The target is a putative 4-hydroxy-4-methyl-2-oxoglutarate aldolase from Albidiferax ferrireducens.

Target sequence: MTPSFATCDLCDAHKNDVSGAFRVLPPVFRDFGGVRQFCGPVVTVKCFEDNSSVKAAVESVGYQETPAGRVGKVLVVDGGGSLRRALLGGNLGAAAARNGWAGVVIDGCVRDVSELAAVGLGIRALASMPLPTEKRGEGQSDLALQIQGVWVRPGDWLYADEDGMVLAAGRLV

Starting nanobody, numbered sequentially along the chain: QLQLVESGGGLVQAGGSMRLSCAASRNIRALVVGWHRQAPGKQRELVAKIRVEDTDYADSVKGRFTISRDNTKNTVYLQMNSLKVEDTAVYYCAAGWVRLRKTYWGQGTQVTVSS

Modelled complex:
């Protein structure tokens, strides 16, 4: 069950935090998913115009159990900011939803935007691009990423709503 | 689901002091947390609230009541001094997201001030 939150309220509470534990992603991502508000613990993938690791992640179990209940994870994909090929389409979006992911955030592109909009998943990406990637078995998981100049690490928590996306070194809600 | 559990209520003589506690099941740092009270036959009214560092009090309790919190314990307190018979009420802890206009309520704790 996804808890209620507002990114503006999270920012108000953390705006004086200079430690680097609270971070805000820049406002360059578009909303492609059927879920406008989502949060969860971060799983990372780094790849470049090869979605093999994205496929492997979304086809795996996308939730974890916590003392407060089951939570969906958020996959953060460092696609190098490539605008040339899409890393996620309708089939992989549906797979992520079926497997319990709360959301996918892609520093890169998606396709099948009409299908993705109907999926019960948070989806953020730079743009849509109809040309798909190849699947050459490349990419790495569990890396610290720099997404649009912001550090994103496995085990961070990401919170997204209509106003934007924020990250924290631990769970805020 | 945020759960709130009040404690510390009971019987106290007028002029006395009492401290109420509200334990939250999750981190409440980003929320507005407050105390409301409802006397028999009356509407529930705000007593005190705290948001980050800002506090606000009903006029009827200013100078007598102090709201505070301990984020490490996810707990909010209401210190009530110089209690009056008219402070008799069920006291409810409430917490909510300002932008969502969604409020979570505790079950309440009775405070009775005898003359």
């Amino acid at each position: 069950m996804t808890p209620s939150f507002a990114t503006c309220d999270l920012c108000d509470a953390h705006k004086n935090d200079v430690s680097g534990a609270f971070r805000v992603l820049p406002p360059v991502f578009r909303d492609f998913g059927g879920v406008r508000q989502f949060c969860g613990p971060v799983v990372t993938v780094k790849c470049f115009e090869d979605n093999s690791s994205v496929k492997a992640a979304v086809e795996s179990v996308g939730y974890q159990e916590t003392p407060a209940g089951r939570v969906g994870k958020v996959l953060v994909v460092d696609g190098g900011g490539s605008l040339r090929r899409a890393l996620l389409g309708g089939n992989l979006g549906a797979a992520a939803a079926r497997n319990g992911w709360a959301g996918v955030v892609i520093d890169g592109c998606v396709r099948d935007v009409s299908e993705l909009a109907a999926v019960g998943l948070g989806i953020r990406a730079l743009a849509s691009m109809p040309l798909p990637t190849e699947k050459r078995g490349e990419g790495q998981s569990d890396l610290a990423l720099q997404i649009q100049g912001v550090w994103v690490r496995p085990g961070d928590w990401l919170y997204a709503d209509e106003d934007g996306m924020v990250l924290a070194a631990g769970r805020l809600v | 689901q945020l759960q709130l559990v009040e404690s510390g209520g009971g019987l106290v003589q007028a002029g006395g002091s009492m401290r109420l506690s509200c334990a939250a099941s999750r981190n409440i740092r980003a929320l507005v947390v407050g105390w409301h009270r409802q006397a028999p036959g009356k509407q529930r009214e705000l007593v005190a609230k705290i948001r980050v560092e800002d506090t606000d009090y009903a006029d009827s309790v200013k100078g007598r009541f102090t709201i505070s919190r301990d984020n490490t314990k996810n707990t909010v307190y209401l210190q009530m001094n110089s209690l009056k018979v008219e402070d008799t009420a069920v006291y409810y802890c409430a917490a909510g997201w300002v932008r969502l206009r969604k409020t979570y309520w505790g079950q309440g704790t009775q405070v009775t001030v005898s003359s």

All structures and effects described here come from computation and remain plausible predictions, untested by experiment.

The first step makes the binder substitution R51Y in CDR2, where arginine forms a salt bridge with target D12. The variant scores below the starting design, which remains the incumbent. Its pose is uncertain, so the lost charge pair is only a possible cause.

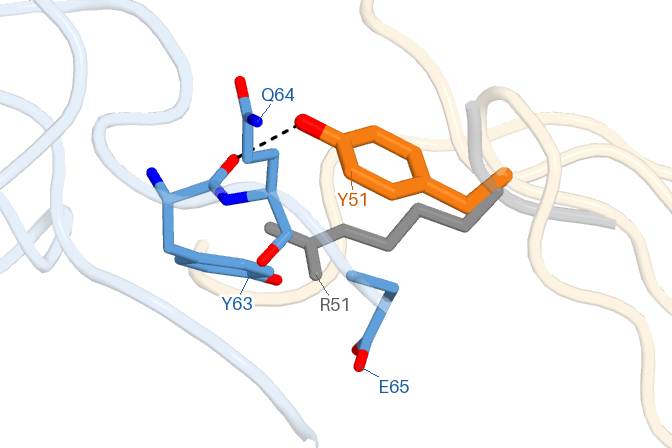
R51Y near target Y63, Q64 and E65, with the old binder overlaid on the new pose (old side chain gray, new orange, target blue). In every panel, a dashed line is a polar contact in that particular model; a bond that most other predictions lack is treated as absent in the text.

Step 2 combines R29I in CDR1 with K102D in CDR3. R29 hydrogen-bonds to the backbone of target A13 and rests against H14, while K102 hydrogen-bonds to target S4. The pair is predicted to destabilize the complex. No reliable pose emerges, and neither substitution can be blamed individually.

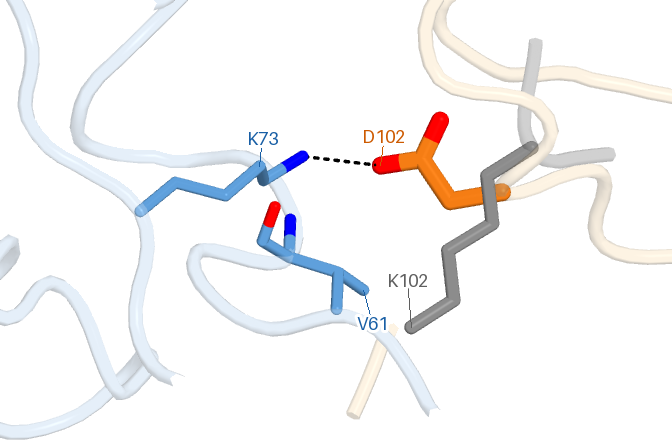
K102D near target V61 and K73, with the old binder overlaid on the new pose.

Step 3 applies R29K alone, at the residue touching target A13 and H14. It scores about level with the incumbent and is not retained. Lysine's contacts are unresolved, though it preserves a long, positively charged side chain.

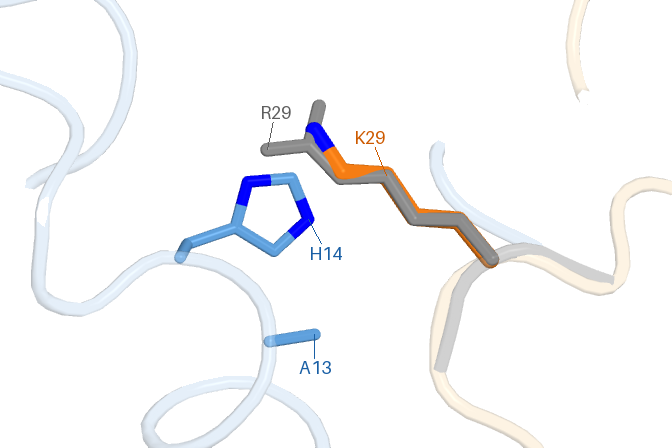
R29K beside target A13 and H14.

Step 4 pairs R29K with K102E, again changing the partners of target A13, H14 and S4. Scoring slightly above the starting design, it becomes the incumbent. K29 lies against H14 without bonding to A13, and E102 keeps a hydrogen bond to S4, whose hydroxyl can donate as well as accept. These contacts leave the small gain unexplained.

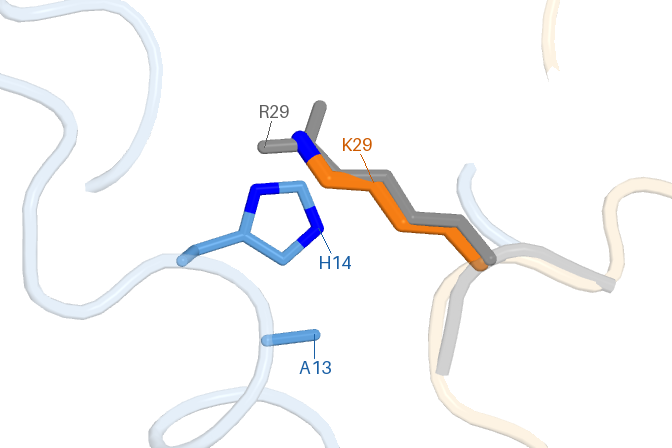
R29K with target A13 and H14.

Step 5, V52G, removes a CDR2 side chain that sits against target A13. The result scores far below the incumbent and cannot be placed reliably. Glycine probably sacrifices a small nonpolar contact and loosens the loop.

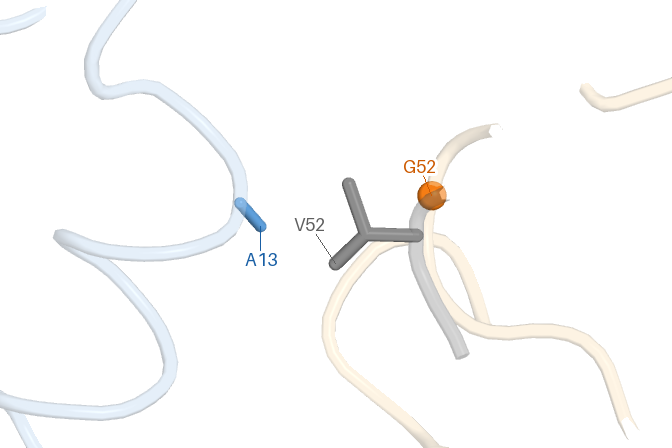
V52G beside target A13.

Step 6 makes R51Y in the design carrying K29 and E102, where R51 forms salt bridges with target D9 and D12. It is predicted to stabilize the complex greatly and is carried forward. Y51 hydrogen-bonds to D12 and lies against it, binder V52 also reaches D12, and binder R99 loses its backbone bond to D9. Tyrosine may suit this helix by offering both a broad ring and a hydroxyl donor. Given step 1, however, its benefit appears to depend on the residues at binder positions 29 and 102.

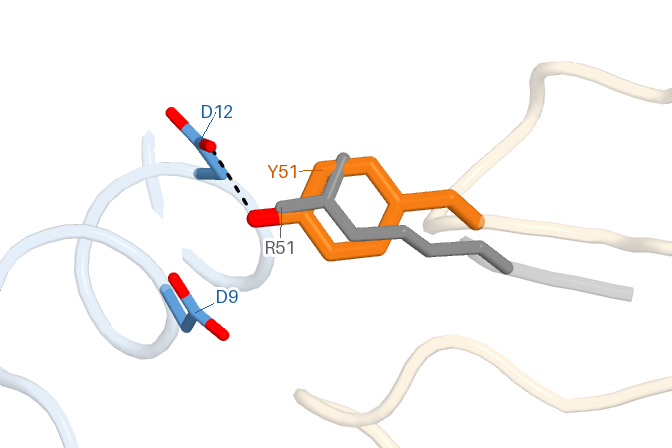
R51Y with target D9 and D12.

In step 7, K29W replaces a lysine resting on target A13 and H14. A large destabilization is predicted. There is no dependable pose, but the rigid indole may fit poorly where a flexible chain is accommodated.

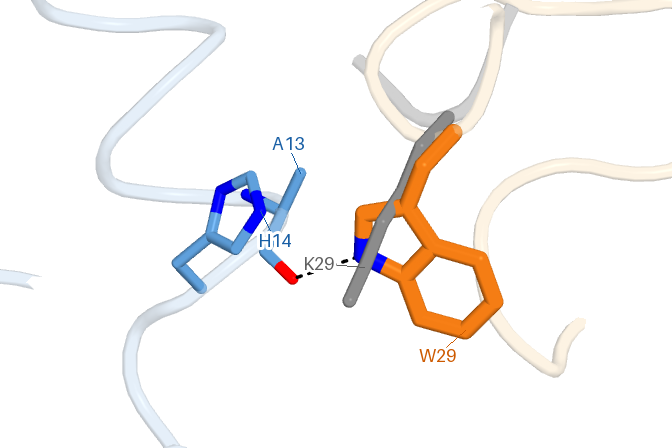
K29W beside target A13 and H14.

Step 8 introduces V98Y in CDR3, at a residue whose backbone hydrogen-bonds to target D9. The variant scores above the incumbent and replaces it. Y98 keeps that bond, and binder R99 regains its own backbone bond to D9. Since the ring makes no evident target contact, it may help by shaping the loop.

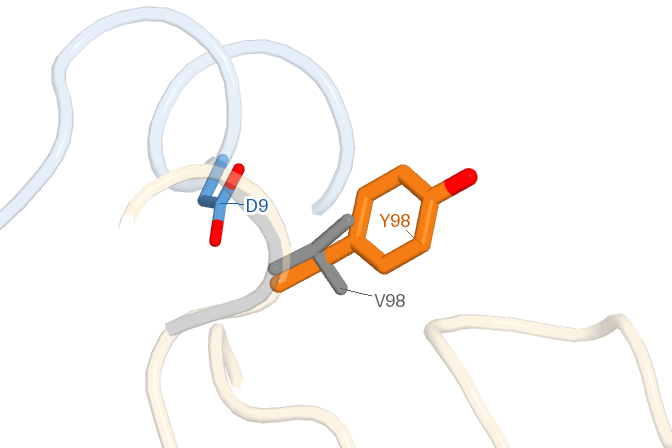
V98Y beside target D9.

Step 9 is W97F in CDR3. The tryptophan hydrogen-bonds to the backbone of target S4 and nestles among S4, F5, A6, D9, L10 and V173. This substitution is predicted to destabilize the complex. F97 loses the hydrogen bond and the A6 and L10 contacts, suggesting that both the indole's NH and its size matter.

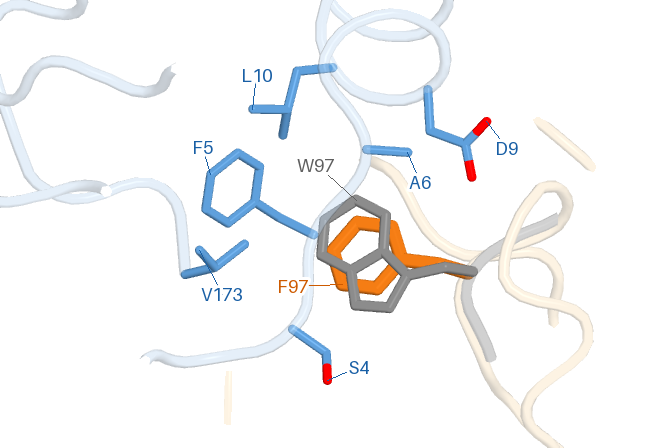
W97F among target S4, F5, A6, D9, L10 and V173.

Step 10, K29R, restores the original residue where lysine touches target A13 and H14. Predicted stability is essentially unchanged, and K29 stays. Arginine recovers the bond to the A13 backbone, but binder V52 loses contact with A13 and binder R26 approaches the similarly charged target R171. These effects may cancel.

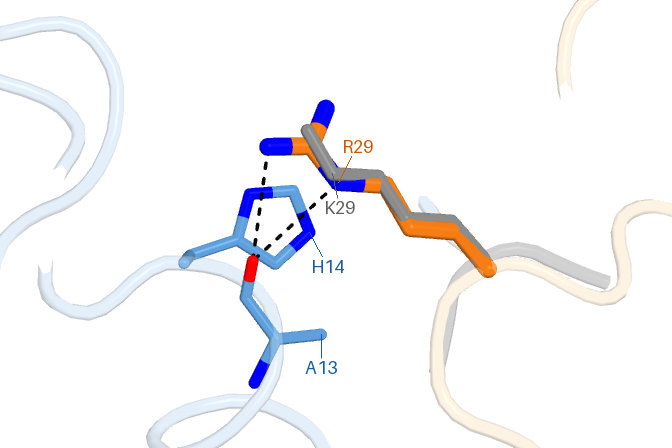
K29R with target A13 and H14.

Step 11 makes L100S in CDR3, where leucine leans on target F5. The design scores far below the incumbent. Serine only grazes target S4, and binder W97 loses target A6. Binder R26 also nears target R171, while binder N27 gains contact with target L172. Loss of nonpolar packing around F5 is the likely cost.

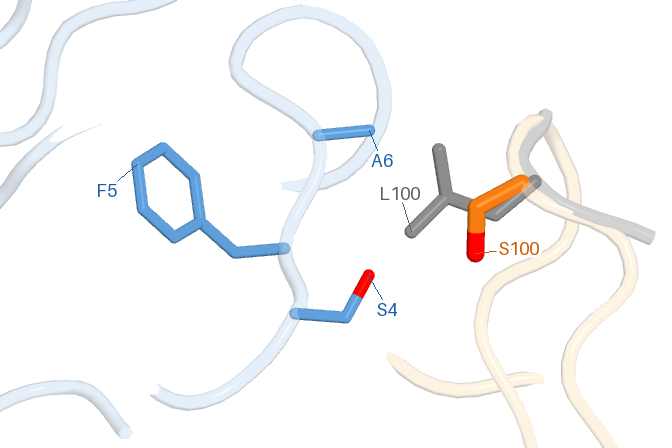
L100S beside target S4, F5 and A6.

In step 12, N27E alters a CDR1 residue that only brushes target L172. It scores below the incumbent. E27 makes glancing contact with target R171, L172 and V173 but forms no salt bridge, and these contacts do not explain the decline.

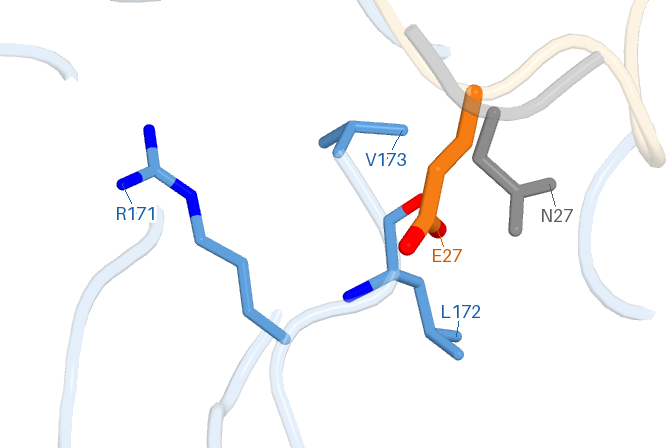
N27E near target R171, L172 and V173.

Step 13, W97H, replaces the indole that bonds to target S4 and also touches F5, A6, D9, L10 and V173. The complex is predicted to be strongly destabilized. Although the pose is uncertain, the smaller, more polar ring presumably cannot cover this largely nonpolar patch.

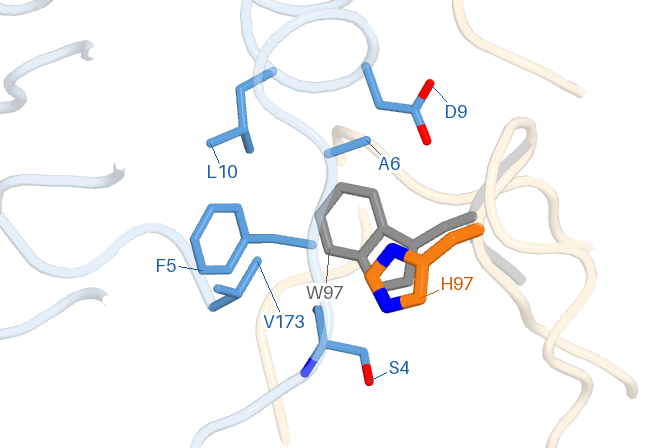
W97H among target S4, F5, A6, D9, L10 and V173.

Step 14 is Y51F. In the incumbent, Y51 lies against target D9 and D12 and hydrogen-bonds to both. Phenylalanine scores below tyrosine here. The ring keeps both contacts but neither bond, while binder K29 and V52 lose target A13 and D12, respectively. The hydroxyl therefore seems to help seat the binder on the acidic helix.

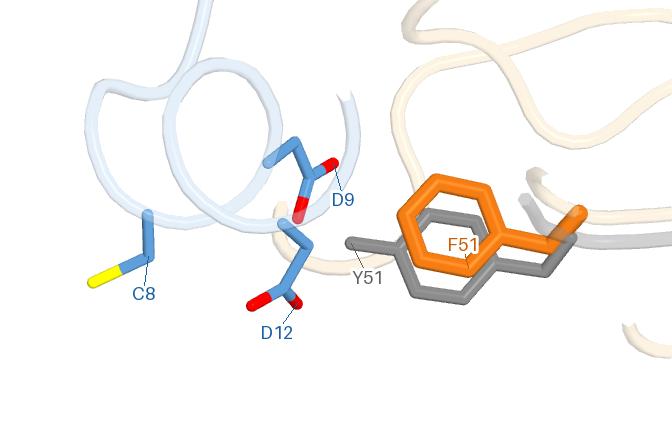
Y51F with target C8, D9 and D12.

Step 15 combines Y98R and L100N, at residues that bond through the backbone to target D9 and touch target F5, respectively. Together they score far below the incumbent. R98 keeps the backbone bond, and N100 hydrogen-bonds to target S4 and the F5 backbone. Binder R99, however, loses its backbone bond and packing with D9. The new polar contacts apparently fail to compensate, although the two substitutions' effects cannot be separated.

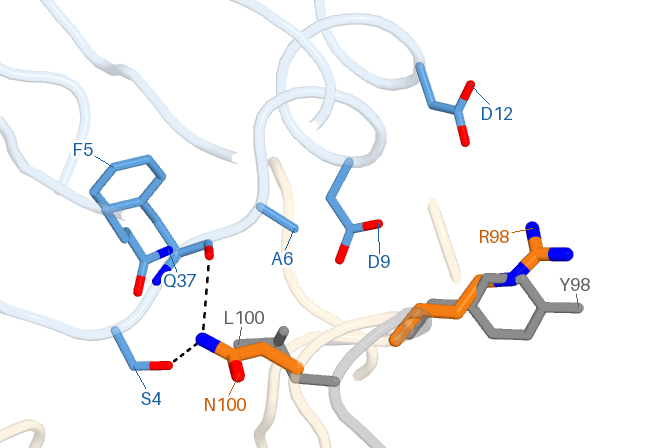
Y98R and L100N with target S4, F5, A6, D9, D12 and Q37.

Step 16, E102N, changes the glutamate bonded to target S4. It scores on a par with the incumbent, so E102 remains. N102 scarcely reaches S4, and binder L100 shifts from target F5 to A6. The hydrogen bond from position 102 thus appears dispensable.

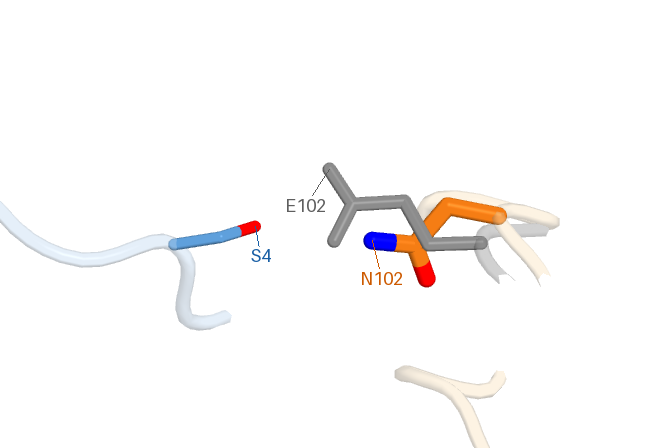
E102N beside target S4.

Step 17 joins R26T, at a CDR1 residue skimming target S4 and V173, with Y51R, at the tyrosine bonded to target D9 and D12. The combination is predicted to destabilize the complex. T26 only brushes V173, and R51 forms salt bridges with both aspartates. The result is consistent with a preference for tyrosine in this background, though R26T may contribute.

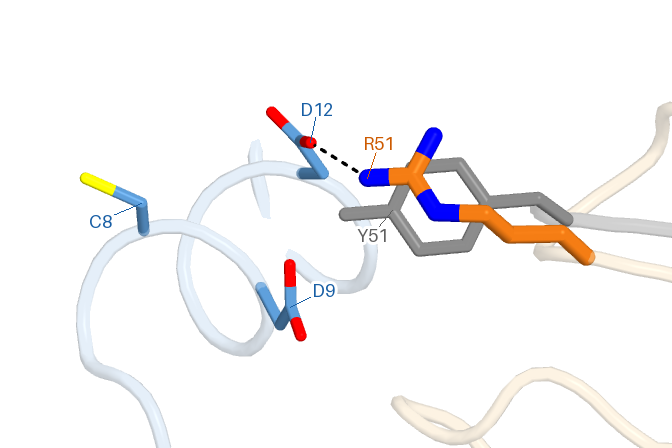
Y51R with target C8, D9 and D12.

The best design is the incumbent from step 8, carrying R29K, R51Y, V98Y and K102E. It scores far above the starting nanobody, and its interface is modelled with moderate confidence.

Final sequence: QLQLVESGGGLVQAGGSMRLSCAASRNIKALVVGWHRQAPGKQRELVAKIYVEDTDYADSVKGRFTISRDNTKNTVYLQMNSLKVEDTAVYYCAAGWYRLRETYWGQGTQVTVSS

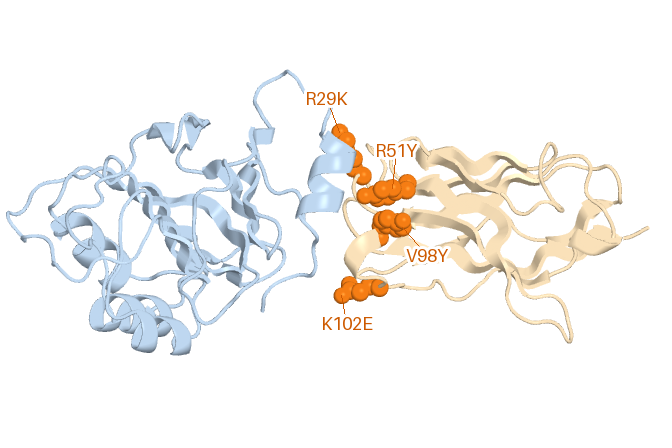
The final complex, with the target pale blue, the binder pale orange and side chains that differ from the start as orange spheres.

The predictions favor a binder that engages both the target's acidic helix face at D9 and D12 and the adjoining patch around F5, L10 and V173. That patch favors tryptophan at binder position 97, for broad packing and a bond to the target backbone, and nonpolar leucine at 100. The aspartates favor tyrosine at binder position 51, at least with K29 and E102 present. Binder R99, never varied, supplies salt bridges to both, while V52 adds packing and Y98 may support the loop's backbone bonds to D9.

At the binder's periphery, position 29 accepts lysine or arginine, and 102 accepts glutamate or asparagine. The predictions disfavor smaller rings at 97, small polar residues at 100, glycine at 52, tryptophan at 29, glutamate at 27 and removal of the hydroxyl at 51.